# Reshaping a nanobody's contacts with FhuF

The target was the siderophore-iron reductase FhuF from Pseudomonadales: MLSRVYTGPLEGIAPVRVPVPTDCETLCASDLLDPQTLTSLLNRFGGSYPGGDRRAVASLWSKWHLSNVLAHGLAANLLLERELPLALEETRIELSPEGYTVGLCLQNEGILLTSGNAQQRFERIIDRHLEPLIRALSDWSGAAPRVFWSNAGNYFEYFAQALQTHPLALAHTNAPALEILETRVLANGKRNPLYKPVRYQPMANGAQRVRQLCCLRYLLPTVQYCENCPLTCLKSNKKPASH

The starting nanobody, numbered sequentially along its chain, was: QVQLVESGGGLVQAGGSLRLSCAASGRTSGIYPSGWFRQAQGKEREFVATIDKLLETSYYTNSVKGRFTISRDDATNTVYLQMNSLKPEDTAIYYCAATTKIYLKPALGPEEYAYWGQGTQVTVSS

Predicted starting complex, target first:
């Protein structure tokens, strides 16, 4: 039962809804691959940021969506050894009135993972949800796919670390996720787009977690740099720079 | 014992600016100052702005969009509200609020916040 994961570090997170509800606006995630549907949704979301750069609108939208997918997907995968039905065609998203993702709606609670290496363990999330969606977002916005992969990596790493403190976690529960983040080249010979998405910079009272690549949100008219932004444009505490 | 301490309120002319700040004191582990609410005389407390720790996204009530900016300094665990182009209708007691949970949606309701400051008065005169 998936309900067991929504404790400890995930206590504030609304569980995935199973079966798909009829009391809220939902959208099949694979419909986001249709350019007309994606344009309608991202224009709706961008309405909150008049005059905003399309690259930044898409990047910010993806932070909502990717954090949802990865929070639920990694929790089930790492804590319960369950593969959620998270391919785009298997996933419905619950939308806010402004058009950002506020929850996931799934047809079932997934299946137990079989034996496999770390890359196979996350294949459904990475290859069948993240990759095709990121390609669509990149095409729509003109932002490089790397921007969206950096957003995904930020949340992948965050939840991999957070889940190790979960009451259900065992000594090496997050090890498969950490292995992905430390793998530079995938089994197919291609560069891993999730490789080392963050670094930990030493501080007097511990370490500061810093992203490797900026999420571009500072290009929106009323939005400042993110808290763990790699750009040092905030040295003088001045307004965000235009790029 | 956690206390949230607001500062920066006061009296200002219409069109002016103020910057509110709020920091947690005491044992602050797991306490994330992240929201601003306000209460005008005779009205209920209303949401003004929030910034999410995980998503690093900010949200504003419609009447302040474009004029107010929420921000944080993680090193000092301090949340700020920069209020520009102030109007008489912005007159209220402004409350800092802190979360202790990770959310995947904006924390727009007061029930999402575990700790509250005493409030700081902002008065905008015409």
């Amino acid at each position: 039962m998936l309900s067991r994961v929504y404790t400890g570090p995930l206590e504030g997170i609304a569980p995935v809804r199973v079966p798909v509800p009829t009391d809220c606006e939902t959208l099949c995630a694979s419909d986001l691959l249709d350019p007309q549907t994606l344009t309608s949704l991202l224009n709706r979301f961008g309405g909150s940021y008049p005059g905003g750069d399309r690259r930044a609108v898409a990047s910010l939208w993806s932070k909502w969506h990717l954090s949802n997918v990865l929070a639920h997907g990694l929790a089930a995968n790492l804590l319960l050894e369950r593969e959620l039905p998270l391919a785009l065609e298997e996933t419905r998203i619950e939308l806010s009135p402004e058009g950002y993702t506020v929850g996931l709606c799934l047809q079932n609670e997934g299946i137990l993972l079989t034996s496999g290496n770390a890359q196979q363990r996350f294949e459904r999330i990475i290859d069948r949800h993240l990759e095709p969606l990121i390609r669509a977002l990149s095409d729509w916005s003109g932002a490089a796919p790397r921007v969206f992969w950096s957003n995904a990596g930020n949340y992948f790493e965050y939840f991999a670390q957070a889940l190790q403190t979960h009451p259900l976690a065992l000594a090496h529960t997050n090890a498969p996720a950490l292995e992905i983040l430390e793998t530079r080249v995938l089994a197919n010979g291609k560069r891993n787009p999730l490789y080392k998405p963050v670094r930990y910079q030493p501080m007097a009272n511990g370490a500061q977690r810093v992203r490797q690549l900026c999420c571009l949100r500072y290009l929106l008219p009323t939005v400042q740099y993110c808290e763990n932004c790699p750009l040092t444009c905030l040295k003088s505490n001045k307004k965000p720079a235009s790029h | 014992q956690v206390q949230l301490v607001e500062s920066g309120g006061g009296l200002v002319q219409a069109g002016g600016s103020l910057r509110l700040s709020c920091a947690a004191s005491g044992r602050t582990s797991g306490i994330y100052p992240s929201g601003w609410f306000r209460q005008a005389q005779g009205k209920e407390r209303e949401f003004v702005a929030t910034i999410d720790k995980l998503l690093e996204t900010s949200y504003y009530t419609n009447s302040v969009k474009g004029r107010f900016t929420i921000s944080r300094d993680d090193a000092t665990n301090t949340v700020y509200l920069q209020m520009n182009s102030l109007k008489p209708e912005d007159t209220a007691i402004y409350y800092c609020a802190a979360t202790t949970k990770i959310y995947l949606k904006p924390a727009l309701g007061p029930e999402e916040y575990a700790y509250w400051g005493q409030g700081t008065q902002v008065t905008v005169s015409s």

Every structure and binding effect here was predicted by computation, and none was measured in a laboratory.

## The flanks of CDR2 and CDR3

When Y59W, K105F and P106Y were modeled together in the first design, the complex was strongly destabilized. The binder's Lys105 had rested against target Val102 and its Pro106 against target Trp64 and Tyr100, while its Tyr59 only grazed Tyr100. With three aromatic replacements, no reliable binding arrangement emerged. Perhaps the rings were too bulky, but none could be blamed individually. The starting nanobody remained the working design.

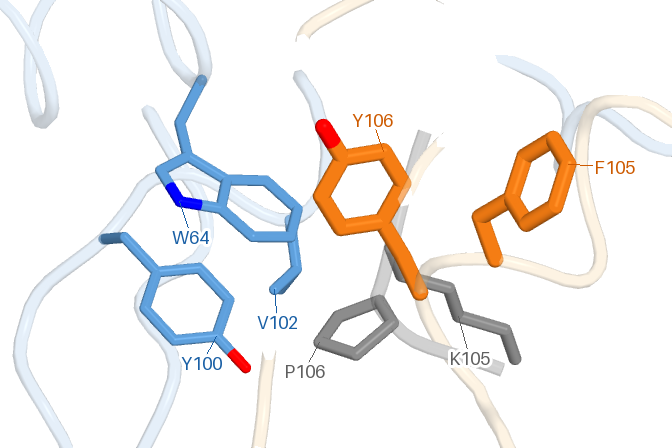
P106Y and K105F are overlaid on the earlier pose near target Trp64, Tyr100 and Val102, with old side chains gray, new ones orange and target residues blue. Here and below, any dashes link polar atoms that lie close in one sampled model; some don't hold up in repeat predictions, and the text doesn't count them.

The design with S58T and G109K looked like a better predicted binder than the working design. Neither position held a steady contact with FhuF before or after, so the contacts did not explain the gain. Both substitutions were carried forward.

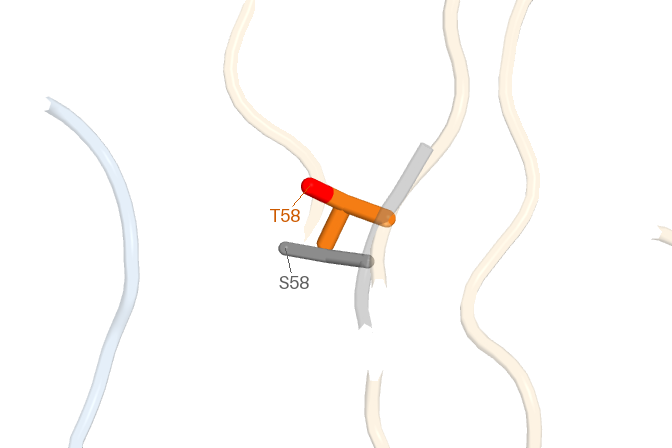
S58T is shown with no target residue near enough to draw.

## CDR2 against the target's helices

Introducing L54Y and L55A was predicted to lower binding. The binder's Leu54 had nestled among target Tyr155, Tyr158 and Phe159, whereas tyrosine kept only Tyr158. Its Leu55 had lain against target Lys63, Trp64 and Tyr155, a surface alanine hardly reached. Binder Ile102 gained contacts, but apparently too little to offset poorer coverage of this aromatic patch, and the pair was dropped.

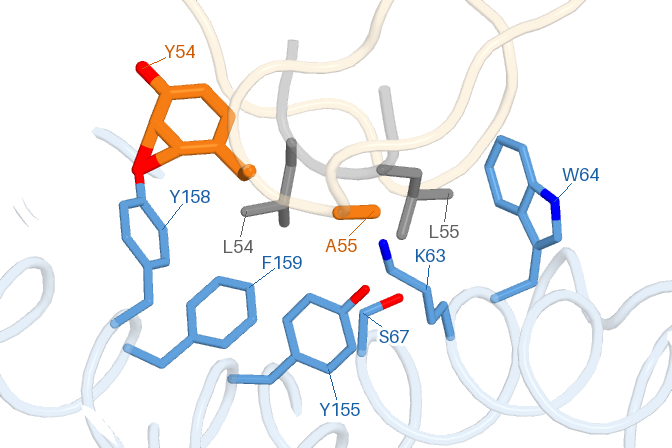
L55A and L54Y appear with target Lys63, Trp64, Tyr155, Tyr158 and Phe159.

In this binder, L55I, T57S and I102P together reduced predicted binding. The binder's Ile55 kept leucine's partners and added a backbone hydrogen bond to target Lys63. Its Ser57 gave up target Leu60 but hydrogen-bonded to Tyr49, and position 102 only skimmed FhuF with either side chain. These contacts offered no clear reason for the loss, though proline might have constrained CDR3. The working design stood.

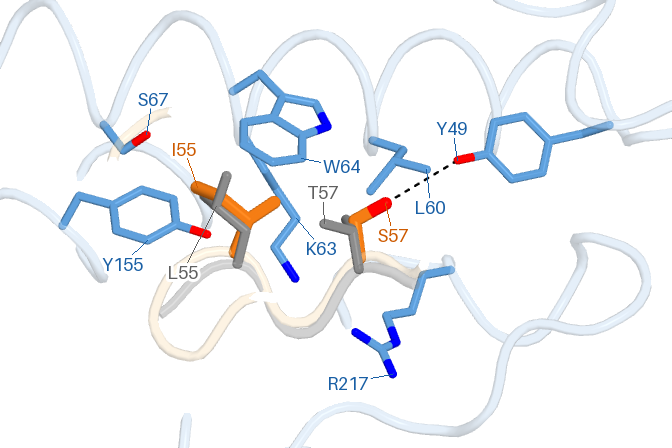
L55I and T57S appear among target Tyr49, Leu60, Lys63, Trp64, Tyr155 and Arg217.

Next to the working design, the one with L55I alone was predicted to bind better. Isoleucine still touched target Lys63, Trp64 and Tyr155, and its backbone now hydrogen-bonded to target Arg217, although binder Thr57 lost touch with Trp64. Branching closer to the backbone may have seated the loop better at the same hydrophobic size. L55I was kept, and suspicion for the previous loss moved to its companions.

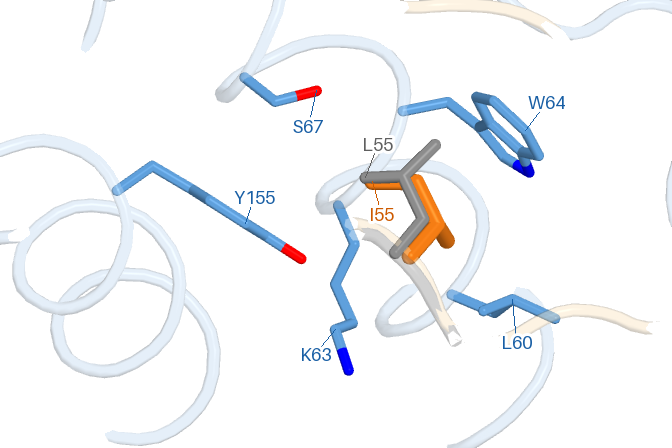
L55I is shown beside target Leu60, Lys63, Trp64, Ser67 and Tyr155.

For the design with I55L and Y103K, the expected binding was weaker than the working design's. Going back to leucine removed the backbone bond to target Arg217, and lysine scarcely met target Gly12, where the binder's Tyr103 had rested. Since the reversal undid a known gain, lysine's own cost was unclear. Neither substitution was kept.

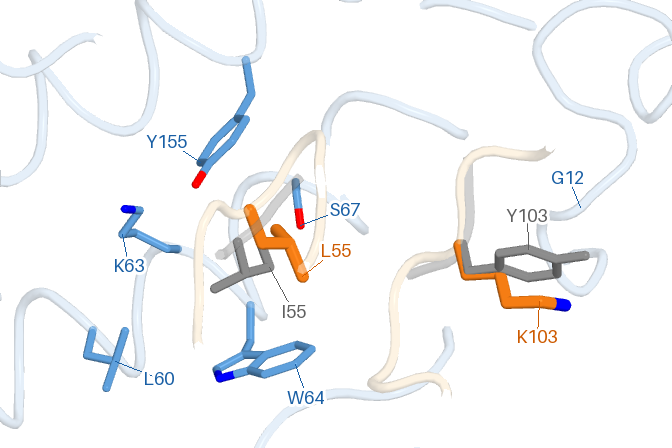
I55L and Y103K appear with target Gly12, Lys63, Trp64 and Tyr155.

## The target loops around Glu227 and Tyr100

When E56Y was modeled, the stability of the complex was essentially unaffected. The binder's Glu56 had formed a salt bridge with target Arg217 while sitting near the like-charged target Glu227. Tyrosine kept the backbone bond to Arg217 and the contact with Cys226 and Glu227, but lost a hydrogen bond to Glu227's backbone. Lost attraction and relieved repulsion may have roughly canceled. Glu56 stayed.

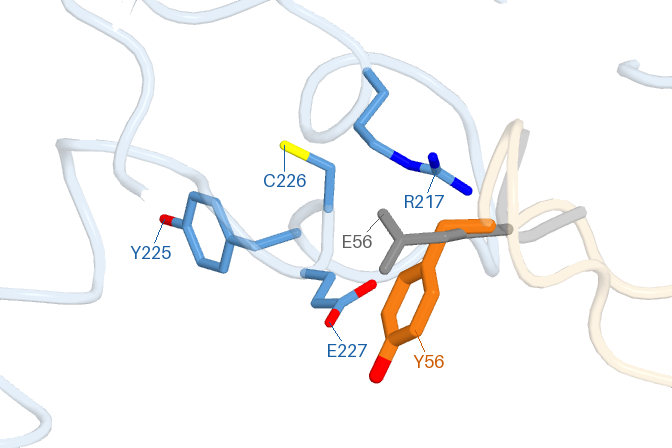
E56Y is shown with target Arg217, Tyr225, Cys226 and Glu227.

The Y59L design looked like neither a better nor a worse predicted binder than the working design. The binder's Tyr59 had touched target Trp64 and hydrogen-bonded to Tyr100, while leucine made no lasting contact. Meanwhile, binder Thr57 regained Trp64, and the backbone of binder Ile55 switched from target Arg217 to Lys63. Either the tyrosine contributed little at this stage or its neighbors compensated. Y59L was not adopted.

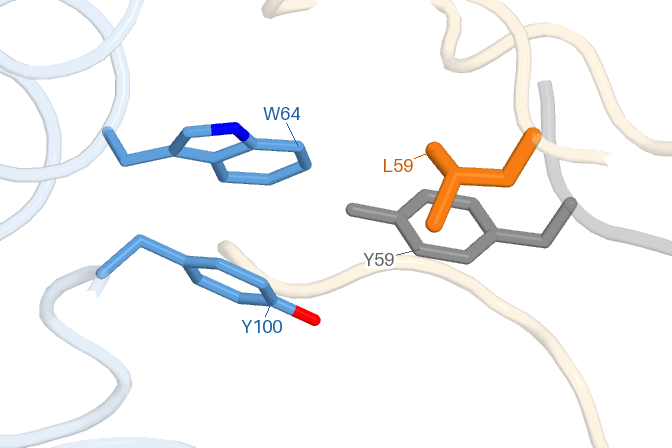
Y59L appears beside target Trp64 and Tyr100.

Introducing Y32K and P106H was predicted to raise binding. In the binder's CDR1, Tyr32 had lacked a steady partner, but Lys32 formed a salt bridge with target Glu227, bringing a positive charge to an acidic spot. The binder's His106 preserved proline's contacts with target Trp64 and Tyr100 and added a backbone hydrogen bond to Tyr100. Unlike proline, histidine has a backbone NH to donate. Binder Tyr59 also left Trp64 and bonded to target Glu98. Either substitution could have supplied the gain, and both entered the working design.

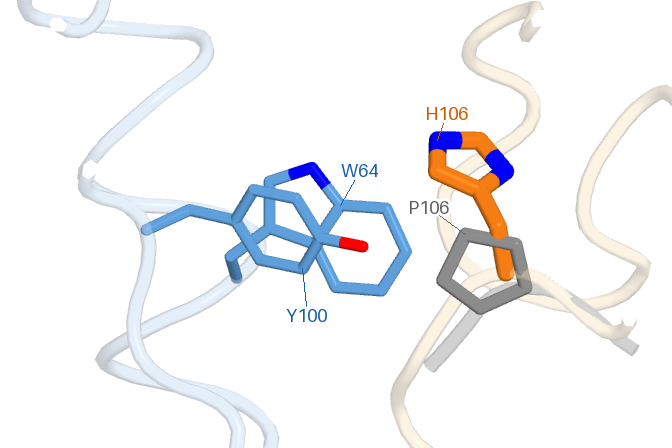
P106H is shown against target Trp64 and Tyr100.

## CDR3 and the target's N-terminal loop

In this binder, Y59F with K101Q reduced predicted binding. Lacking a hydroxyl, the binder's Phe59 lost the hydrogen bond to target Glu98, though it touched a wider surface. The binder's Lys101 had lain along target Glu11 and Gly12 and made a salt bridge with Glu11, which neutral glutamine could not replace. The nanobody shifted, and its Lys32 parted from target Glu227. The lost charge pairs plausibly outweighed the extra packing, and the design was set aside.

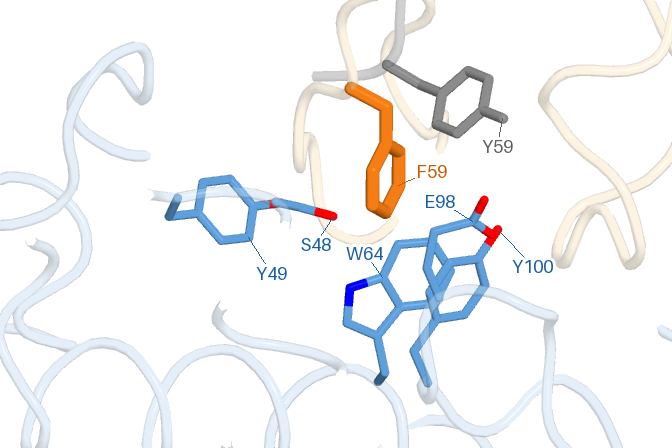
Y59F appears among target Ser48, Tyr49, Trp64, Glu98 and Tyr100.

Next to the working design, the T99A design was predicted to bind far worse. Neither threonine nor alanine had a steady contact with FhuF, yet binder Ile55 lost its backbone bond to target Arg217. That hardly explained so large a drop, since Y59L had exchanged the same bond without penalty. The binder's Thr99 may have supported CDR3 from within, and it was retained.

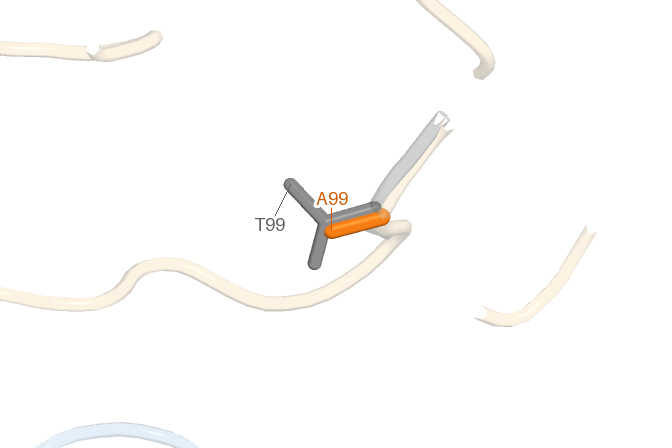
T99A is shown with no target residue within drawing range.

For the design with K101L and Y103W, the expected binding was much weaker than the working design's. The binder's Leu101 touched target Pro9 and Glu11 but offered the acid no opposite charge, while its Trp103 lay on target Gly12 as tyrosine had. Again, removing Lys101 accompanied a loss, suggesting that its salt bridge mattered, although the larger ring could also have hurt. Both substitutions were discarded.

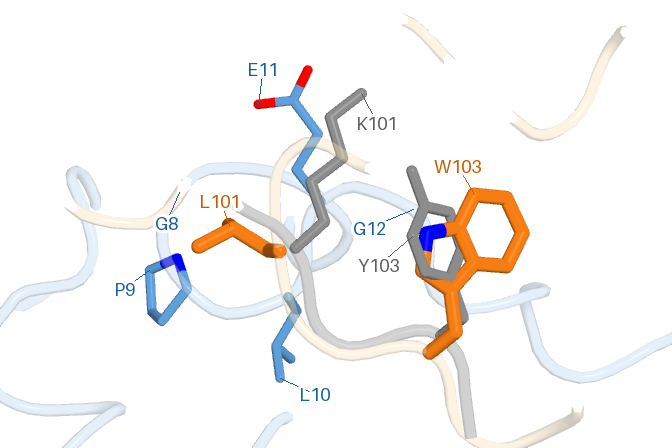
K101L and Y103W appear along the target stretch from Gly8 to Gly12.

When I102L and Y103M were modeled, the complex was severely destabilized. The binder's Ile102 had shared a backbone-to-backbone hydrogen bond with target Ile13, and its Tyr103 had covered Gly12. The new design could not be placed reliably, so we had only the old contacts to reason from. Glycine leaves its backbone exposed, which may suit a flat ring better than flexible methionine, and isoleucine's branching may have steadied the loop. The working design was unchanged.

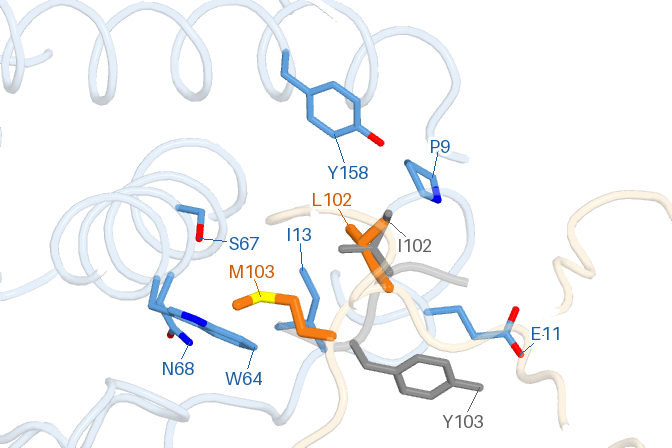
I102L and Y103M are shown with target Pro9, Glu11, Ile13, Trp64, Asn68 and Tyr158.

## The surface around target Trp64

The design with I55V, T57R and L104G looked like a far worse predicted binder than the working design. The binder's Ile55 had covered target Lys63, Trp64 and Tyr155, its Thr57 had met Leu60, and its Leu104 had fitted against Ile13, Ser67 and Asn68. Afterward, no dependable arrangement was found. Valine and glycine removed hydrophobic surface, while arginine brought a long, charged chain to a nonpolar contact. Any of these could have hurt, and none was kept.

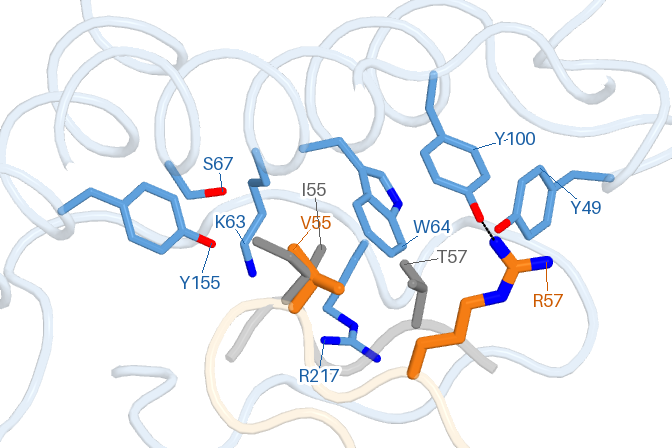
I55V and T57R appear with target Tyr49, Lys63, Trp64, Tyr100, Tyr155 and Arg217.

Introducing L54M and I55W was predicted to lower binding sharply. The binder's Met54 still touched target Tyr158 and Phe159 but traded packing against Tyr155 for a backbone hydrogen bond. Its Trp55 kept target Trp64 and Arg217 while losing Lys63 and Tyr155. The nanobody moved, forming new salt bridges but breaking the one between its Lys32 and target Glu227. Tryptophan may have been too large for the site, and the pair was rejected.

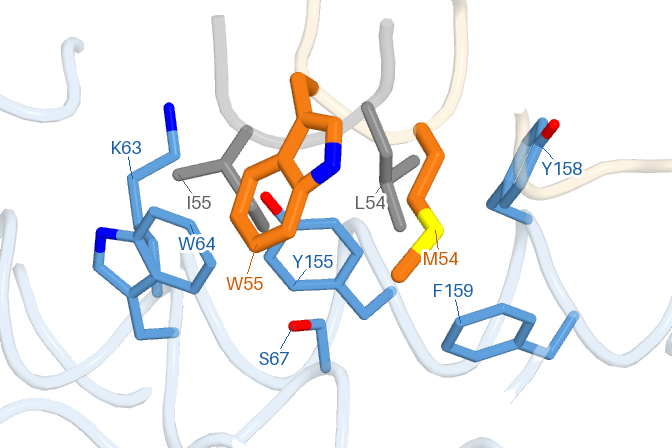
I55W and L54M are shown among target Lys63, Trp64, Tyr155, Tyr158 and Phe159.

In this binder, G30S, T57S and K105R together boosted predicted binding. The binder's Ser57 kept threonine's contact with target Leu60, added Trp64 and hydrogen-bonded to Tyr49. Its Arg105 leaned on target Val102 as lysine had, and position 30 still had no steady partner. The backbone of binder Arg72 gained a bond to target Gln224, and that of Ile55 switched from Arg217 to Lys63. Ser57 showed the clearest local change, but its share was not isolated. All three substitutions were kept.

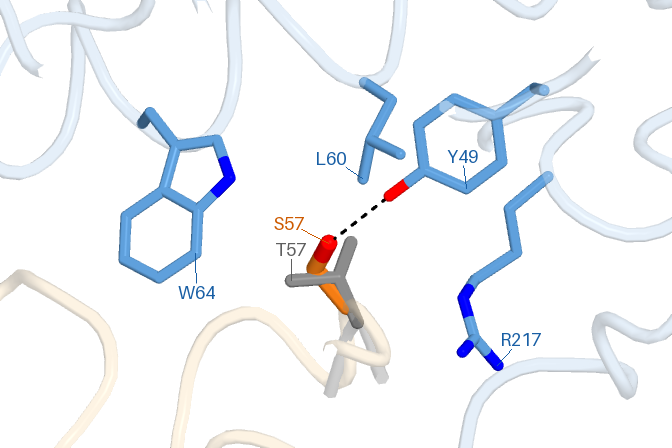
T57S appears beside target Tyr49, Leu60, Trp64 and Arg217.

## The whole interface

That design was the best overall, with far better predicted binding than the start. It carried G30S, Y32K, L55I, T57S, S58T, K105R, P106H and G109K: QVQLVESGGGLVQAGGSLRLSCAASGRTSSIKPSGWFRQAQGKEREFVATIDKLIESTYYTNSVKGRFTISRDDATNTVYLQMNSLKPEDTAIYYCAATTKIYLRHALKPEEYAYWGQGTQVTVSS

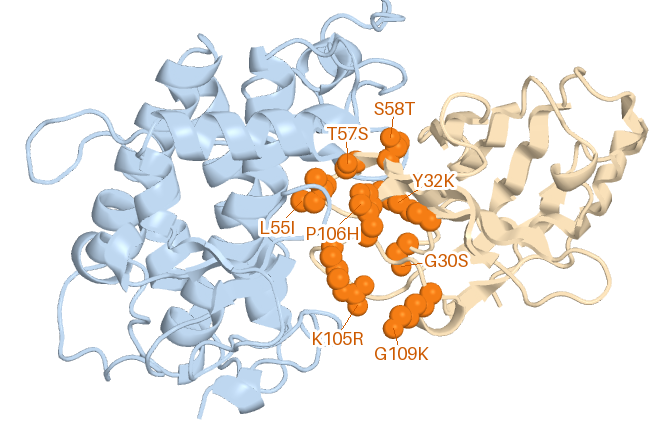
The final complex is shown with the target pale blue, the binder pale orange and the substituted side chains as orange spheres.

So what did FhuF want from a binder? Against its aromatic helical surface, the predictions favored medium-sized aliphatic side chains, with leucine at binder positions 54 and 104 and, most directly shown, isoleucine at 55. Designs that shrank or enlarged these all fared worse, though always with several substitutions at once.

Around that center, the favored binders had Lys32 facing target Glu227, Lys101 facing target Glu11, a small hydroxyl side chain at 57 near target Tyr49, and His106 against target Trp64 and Tyr100. They also kept Ile102 and Tyr103 along the target's N-terminal loop. These preferences came from combined substitutions and were less certain. Binder positions 56 and 59 each tolerated a quite different side chain.

The predictions argued against crowding positions 59, 105 and 106 with bulkier aromatics together, removing the charge at 101, putting proline at 102, or trimming Thr99, which mattered even without a steady contact with the target.